Mutations in an antibody Fv directed at a HicB-like antitoxin domain

The binder covers a strand-and-loop surface of a HicB-like antitoxin domain-containing protein, together with the helical segments beside it. The surface combines acidic, aromatic and small residues.

Target sequence: MPHYLIEIFWSDEDDGYIATVPDLPGCSAWGKTQTEAAREIEPAMTAWIDACRKSGDPIPNPSTQARQAA

Starting Fv: VH: QVQLQQPGAELVKPGASVKVSCKASGYVVIYGSFYWVKQRPGQGLEWIGRISTLRDKTNYNQKFKGKATLTVDKSSSTAYMQLSSLTSEDSAVYYCAISAWYGPIEKEYWGQGTSVTVSS VL: DIVMTQSQKFMSTSVGDRVSVTCKASQNIGNKLAWYQQKPGQSPKALIYSASNRYSGVPDRFTGSGSGTDFTLTISNVQSEDLAEYFCQQTYGKTRTFGAGTKLELK

Predicted structure:
Amino acid sequence: MPHYLIEIFWSDEDDGYIATVPDLPGCSAWGKTQTEAAREIEPAMTAWIDACRKSGDPIPNPSTQARQAA
Amino acid sequence: QVQLQQPGAELVKPGASVKVSCKASGYVVIYGSFYWVKQRPGQGLEWIGRISTLRDKTNYNQKFKGKATLTVDKSSSTAYMQLSSLTSEDSAVYYCAISAWYGPIEKEYWGQGTSVTVSS
Amino acid sequence: DIVMTQSQKFMSTSVGDRVSVTCKASQNIGNKLAWYQQKPGQSPKALIYSASNRYSGVPDRFTGSGSGTDFTLTISNVQSEDLAEYFCQQTYGKTRTFGAGTKLELK
Repeated sequence: MPHYLIEIFWSDEDDGYIATVPDLPGCSAWGKTQTEAAREIEPAMTAWIDACRKSGDPIPNPSTQARQAA
Repeated sequence: QVQLQQPGAELVKPGASVKVSCKASGYVVIYGSFYWVKQRPGQGLEWIGRISTLRDKTNYNQKFKGKATLTVDKSSSTAYMQLSSLTSEDSAVYYCAISAWYGPIEKEYWGQGTSVTVSS
Repeated sequence: DIVMTQSQKFMSTSVGDRVSVTCKASQNIGNKLAWYQQKPGQSPKALIYSASNRYSGVPDRFTGSGSGTDFTLTISNVQSEDLAEYFCQQTYGKTRTFGAGTKLELK
């Protein structure tokens, strides 16, 4: 598993935390807590990459870096 | 890329029920929400509800509580909307849509719609 | 329930004009407002999220503005392909609500 950046943020609509992987478009997970969202993104990344392998698409390299202070 | 497949048309009798499918491909839908929208001929858009596959939770427009029931089959990446006790008021095009996250940006993908006709 | 009001059902315009479609929420919804375009026989297409942010592929002649209760979609330099119906949608609560729509017609 490549070392991807994971972002976690609150969603009012989903009443919980969304974890996303910027370098894996469409890869996301939900958790009631930040810890839960971080746990759920791991199998989501595995499933996303498996879908790439089945379709023959290249697996993206990690290229997104953590943002500097705003 | 996400694609949503809906049946083109459903012809049903008054008082019956119909179950409209919405199959997602090109993306694993267990990480998103399906939305359903009604549009009667020549009318505007009515938001019916959503089902969150990750949270196993639904939210309905009050108008459609008791009329619409939303479910999802995660193994087939297919959302369903069941309409009960059909009347001519239920004759409409029904759209499904899905939201997906591209990093911090949410994107929406729409089906082509299912024309439900309730024939007396 | 949050009611979204588009007071104009129809608006007439000409190619090259600037037109503004308005939408009013029944309560303060912050910036939680989306705009949709629908052409005859087609599915709706999302244009704007969070009141002012364009989705990818939406021409920059489409501009969303407003916050709180009063929102505007402005189309500058109207093109013939912009003649469609426009819906606002509140995205504030756990449910969403569309406005009744505004049809943009050629003079």

All structures and outcomes here are model predictions, and none has been checked by experiment. Residues are numbered sequentially along each chain, and each round mutates the running best, initially the starting Fv.

1. The heavy-chain S99→R/W101→Y/Y102→I variant is predicted to roughly keep the affinity of the running best, and is not adopted. Heavy-chain R99 gains a salt bridge to target E13, but the smaller residues at 101 and 102 give up target I18, T20, P25 and G26, holding only F9. Gain and loss may cancel.

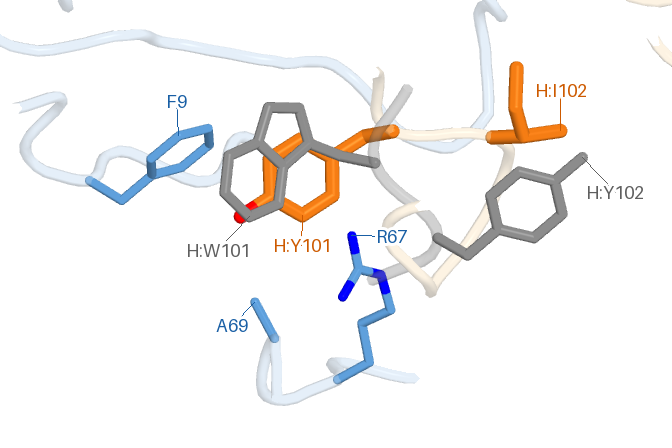
Heavy-chain W101→Y/Y102→I near target F9, with the old binder overlaid on the new pose (old side chains gray, new orange, target blue). In every panel, a dashed line is a polar contact in that particular model; the text follows the consensus of the predictions, so the two can differ.

2. Here heavy-chain Y27→D/R55→K/Y102→I is examined with light-chain R96→S. Predicted binding is diminished, and the set is dropped. No reliable bound structure emerges. The replaced residues touched target G26, D14, W30, P25 and E13, and removing the light-chain salt bridge to E13 is one plausible cost.

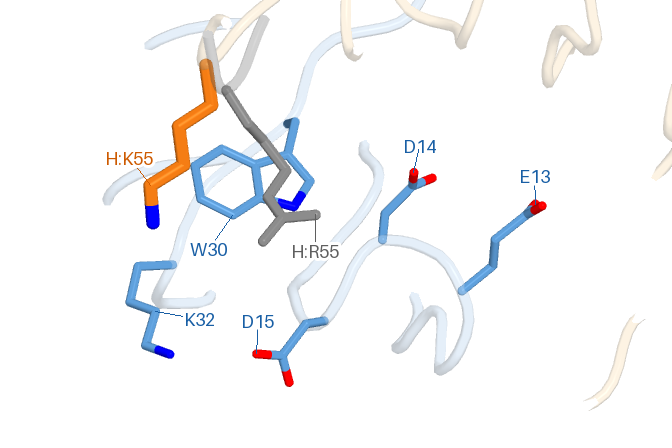
Heavy-chain R55→K overlaid on the earlier pose, near target E13, D14, D15 and W30.

3. Were the binder to take on heavy-chain L54→K, the predicted result would be improved binding, so this becomes the running best. The leucine rested against target A29 and W30, whereas the lysine finds no lasting partner. The benefit may be indirect, since heavy-chain Y31 now hydrogen-bonds to target D14 and reaches I18.

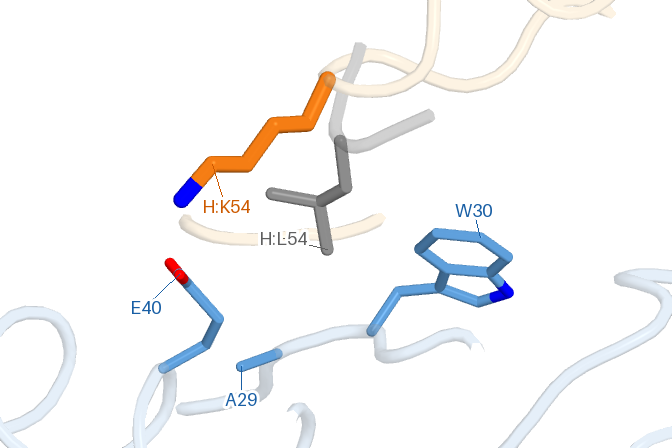
Heavy-chain L54→K beside target A29, W30 and E40.

4. Against the target, the heavy-chain Y27→F/Y31→L/G103→S/E106→L variant performs far worse than the running best in the model, and is discarded. Its placement is uncertain. Heavy-chain Y31 had bonded to target D14 and lain across I18 and S28 to W30. Leucine lacks both ring and hydroxyl, a likely but unisolated cause.

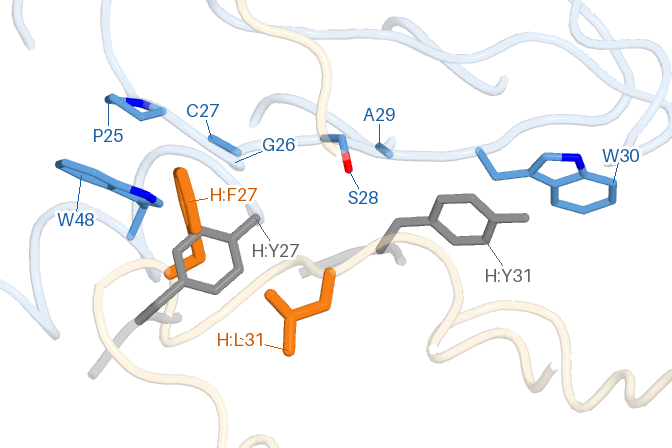
Heavy-chain Y31→L/Y27→F with target P25 to W30 and W48.

5. The heavy-chain V28→N/I30→G/W101→Y/Y102→I variant is expected to bind about as well as the running best, which stays. Heavy-chain N28 trades target A51 for W48. Heavy-chain G30 gives up contact with target S28 and A44 but bonds backbone to backbone with G26, as does heavy-chain Y101. Heavy-chain R50 loses its salt bridge to target E13, perhaps offsetting these bonds.

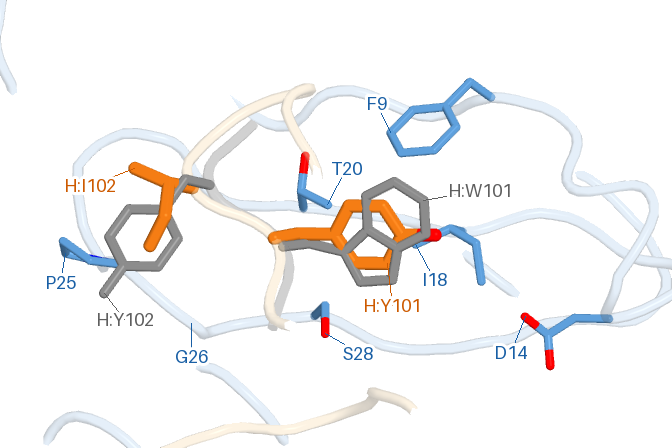
Heavy-chain W101→Y/Y102→I with target F9, I18, T20, P25 and G26.

6. Next comes heavy-chain V28→N/I30→V/Y31→L/G103→P. Computed binding is greatly diminished, and the variant is set aside. The model cannot settle on a complex. As in round 4, the tyrosine reaching target D14 and the glycine skimming target F9 and T20 are both replaced, so their effects cannot be separated.

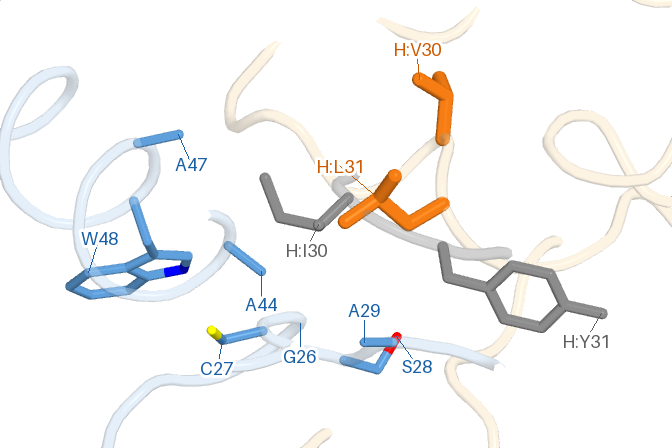
Heavy-chain Y31→L/I30→V near target G26 to A29, A44 and W48.

7. With heavy-chain Y31→W/W101→Y/P104→G, the predicted result is a large loss of binding, and nothing is kept. No dependable pose is found. Heavy-chain W101→Y appeared in two neutral variants, so suspicion falls on the others. Tryptophan lacks the hydroxyl suited to target D14, and glycine may loosen the loop over target F9.

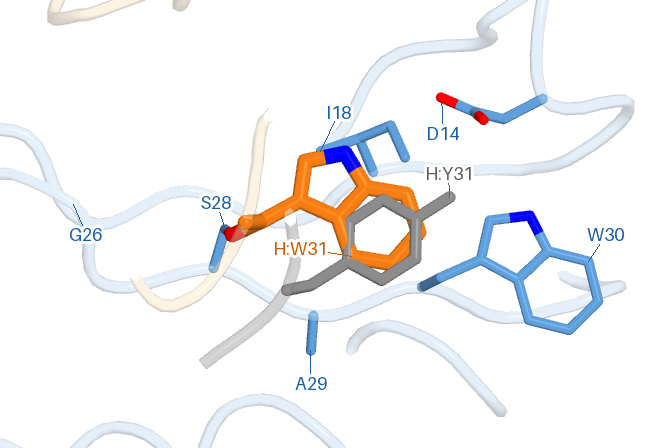
Heavy-chain Y31→W among target D14, I18, S28 and W30.

8. The heavy-chain R50→L variant is modelled to perform far worse than the running best, and is rejected. The arginine formed salt bridges with target E13 and D14, and without it the complex is poorly defined. This lone mutation suggests that the acidic pair needs a nearby positive charge, which leucine cannot supply.

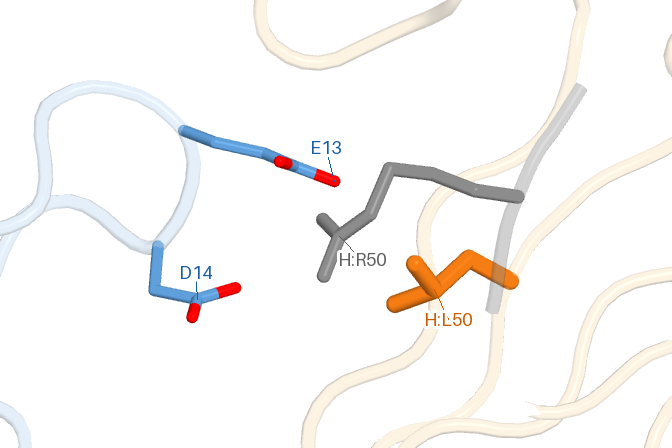
Heavy-chain R50→L facing target E13 and D14.

9. The heavy-chain V28→T/Y35→N/G103→Q variant is predicted to lose affinity, leaving the running best unchanged. Heavy-chain T28 lets go of target A51, and the shorter N35 loses the hydrogen bond to target E13. Heavy-chain Q103 meets target T20 while heavy-chain W101 leaves it, suggesting competition for space.

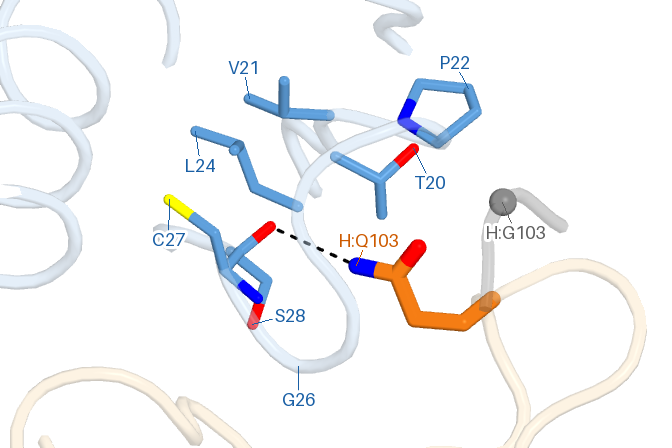
Heavy-chain G103→Q near target T20, P22 and G26.

10. Here heavy-chain G103→F is examined. Modelled binding is diminished by it, and the glycine stays. The new ring lies against target P25 and G26, and the binder repositions. New polar bonds form to target G26, D14 and D15, but heavy-chain W101 loses target I18 and T20, and heavy-chain Y102 loses P25. The loop apparently has little room here.

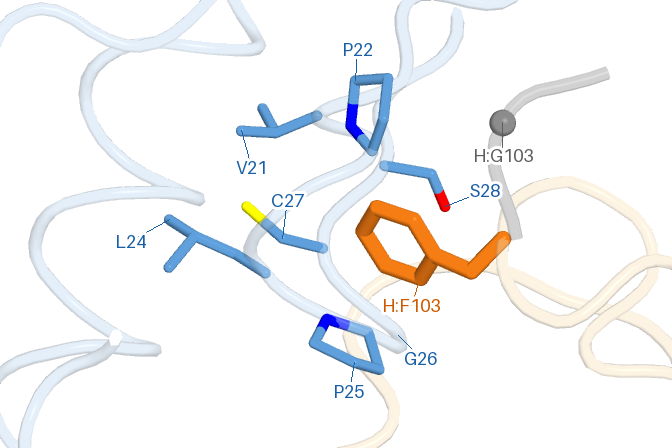
Heavy-chain G103→F beside target P25 and G26.

11. Were the binder to take on heavy-chain I30→G/W101→Y/P104→Y/E106→K, binding would be expected to improve, and all four are carried forward. Heavy-chain K106 turns a like-charge encounter with target E13 into salt bridges with E13 and D14. Heavy-chain Y101 hydrogen-bonds to target S11 and D14, heavy-chain Y104 covers target E7 and F9, and heavy-chain G30 recedes from target A44. Charge reversal is an appealing explanation, though not tested alone.

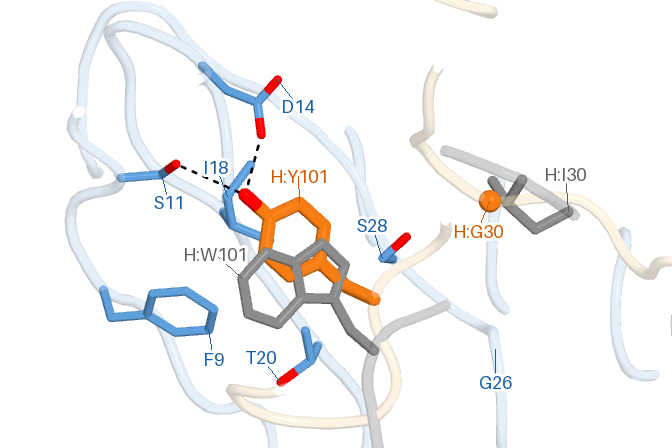
Heavy-chain W101→Y/I30→G with target F9, S11, D14, I18 and S28.

12. Against the target, the heavy-chain G32→F/R55→K/Y102→I/Y104→P variant performs better than the running best in the prediction, and replaces it. The mutated residues make little contact, and ties to target D14, W30 and F9 are lost or reduced, so they do not directly explain the gain. Elsewhere, heavy-chain Y27 engages target W48 and A51, and heavy-chain V29 bonds to the target G26 backbone. Heavy-chain Y35 and R50 lose bonds to the acidic pair.

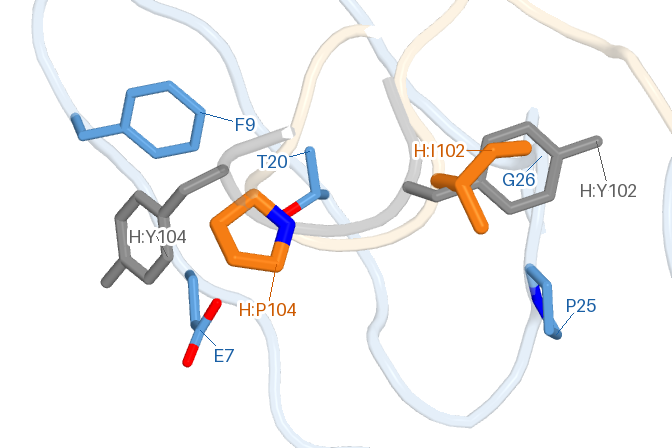
Heavy-chain Y104→P/Y102→I near target E7, F9, P25 and G26.

13. The variant combining heavy-chain Y31→N/Y101→K/I102→R with light-chain R96→K is predicted to lose much of its affinity, and is not retained. No trustworthy pose results. Both tyrosines had bonded to target D14 while covering I18, and the light-chain arginine had paired with target E13. Added positive charge does not appear to substitute for those rings.

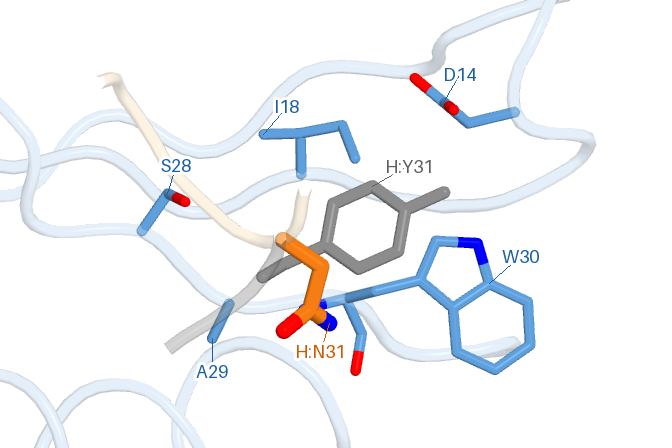
Heavy-chain Y31→N overlaid on the earlier pose, with target D14, I18 and W30.

14. Heavy-chain V29→F/K54→L/K57→E is examined next. Predicted binding is enhanced, giving a new running best. Heavy-chain F29 keeps the backbone bonds to target G26 and S28, and trades C27 and A44 for A51 beside A47 and W48, a nonpolar patch suited to a ring. Heavy-chain L54 exchanges a salt bridge to target E36 for contact with A29 and E40, keeping W30. Heavy-chain E57 disengages, and heavy-chain K55 takes over its bond to the target D14 backbone.

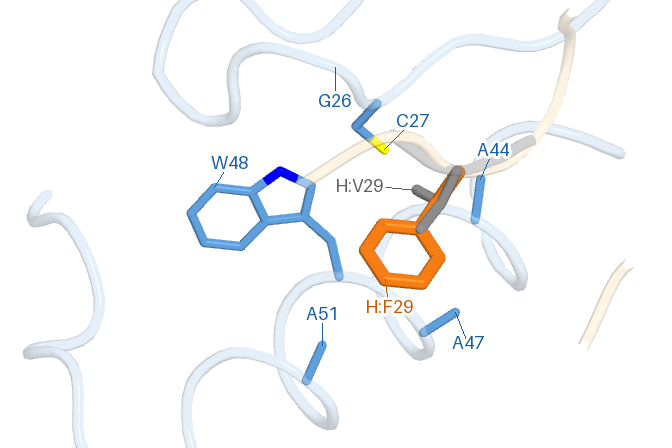
Heavy-chain V29→F against target A47, W48 and A51.

15. With heavy-chain Y31→M/L54→P/K55→R/K106→Y, the computed result would be a large loss of binding, so the running best stands. Heavy-chain M31 preserves the nonpolar and backbone contacts but not the hydrogen bond to target D14. Heavy-chain R55 loses its D14 bond too, heavy-chain Y106 forfeits both salt bridges, and heavy-chain P54 leaves target W30. Neglect of the acidic pair probably contributes.

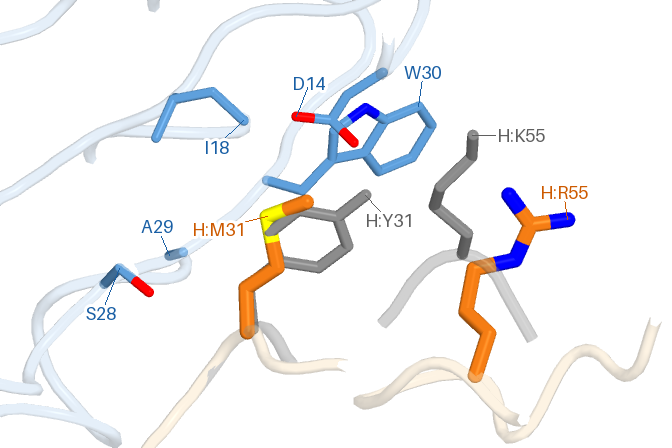
Heavy-chain Y31→M/K55→R near target D14, I18 and W30.

16. The heavy-chain Y27→H/G30→L/I102→R/G103→L variant is predicted to perform far worse than the running best, and is discarded. Heavy-chain H27 lacks the tyrosine's hydrogen bonds to target S55 and D57. Heavy-chain R102 and L103 reach target P22 and F9, respectively, but the binder moves and heavy-chain F29 loses its backbone bonds to target G26 and S28. Filling two glycine positions may force this displacement.

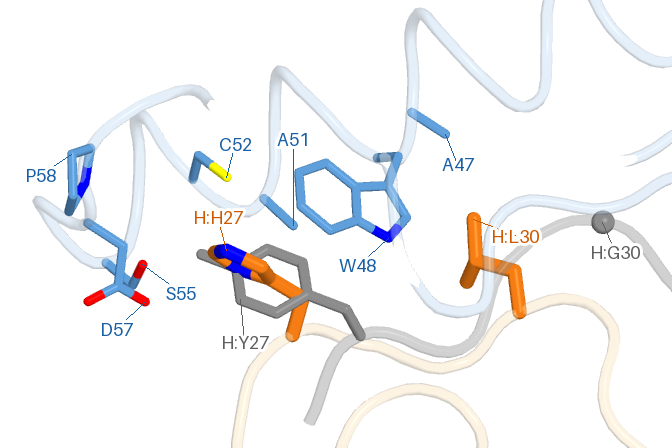
Heavy-chain Y27→H/G30→L with target W48, C52, S55 and D57.

The best design overall comes from round 14. It carries heavy-chain V29→F/I30→G/G32→F/R55→K/K57→E/W101→Y/Y102→I/E106→K and is predicted to bind far better than the start, with a confidently modelled interface.

Final Fv: VH: QVQLQQPGAELVKPGASVKVSCKASGYVFGYFSFYWVKQRPGQGLEWIGRISTLKDETNYNQKFKGKATLTVDKSSSTAYMQLSSLTSEDSAVYYCAISAYIGPIKKEYWGQGTSVTVSS VL: DIVMTQSQKFMSTSVGDRVSVTCKASQNIGNKLAWYQQKPGQSPKALIYSASNRYSGVPDRFTGSGSGTDFTLTISNVQSEDLAEYFCQQTYGKTRTFGAGTKLELK

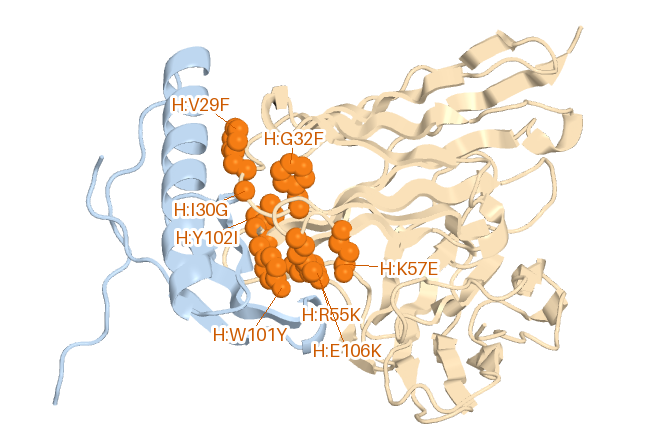
The final complex, with the target pale blue, the binder pale orange and side chains that differ from the start as orange spheres.

The predictions favor positive charge around target E13 and D14, supplied by heavy-chain K106 and light-chain R96, with heavy-chain K55 bonding to the D14 backbone. They favor tyrosines at heavy-chain 31 and 101, which cover target I18 while hydrogen-bonding to D14. Aromatic heavy-chain Y27 and F29 suit the helix at target W48 and A51, and heavy-chain 29 and 31 pair with the target backbone at G26 and S28. Leucine at heavy-chain 54 fits target W30 in the final design, although lysine was preferred earlier.

The predictions disfavor bulk at heavy-chain 103, where every replacement of glycine fared worse, and any loss of heavy-chain Y31, though that was never changed alone. They also disfavor leucine in place of heavy-chain R50, at least before heavy-chain K106 is present to serve the acidic pair.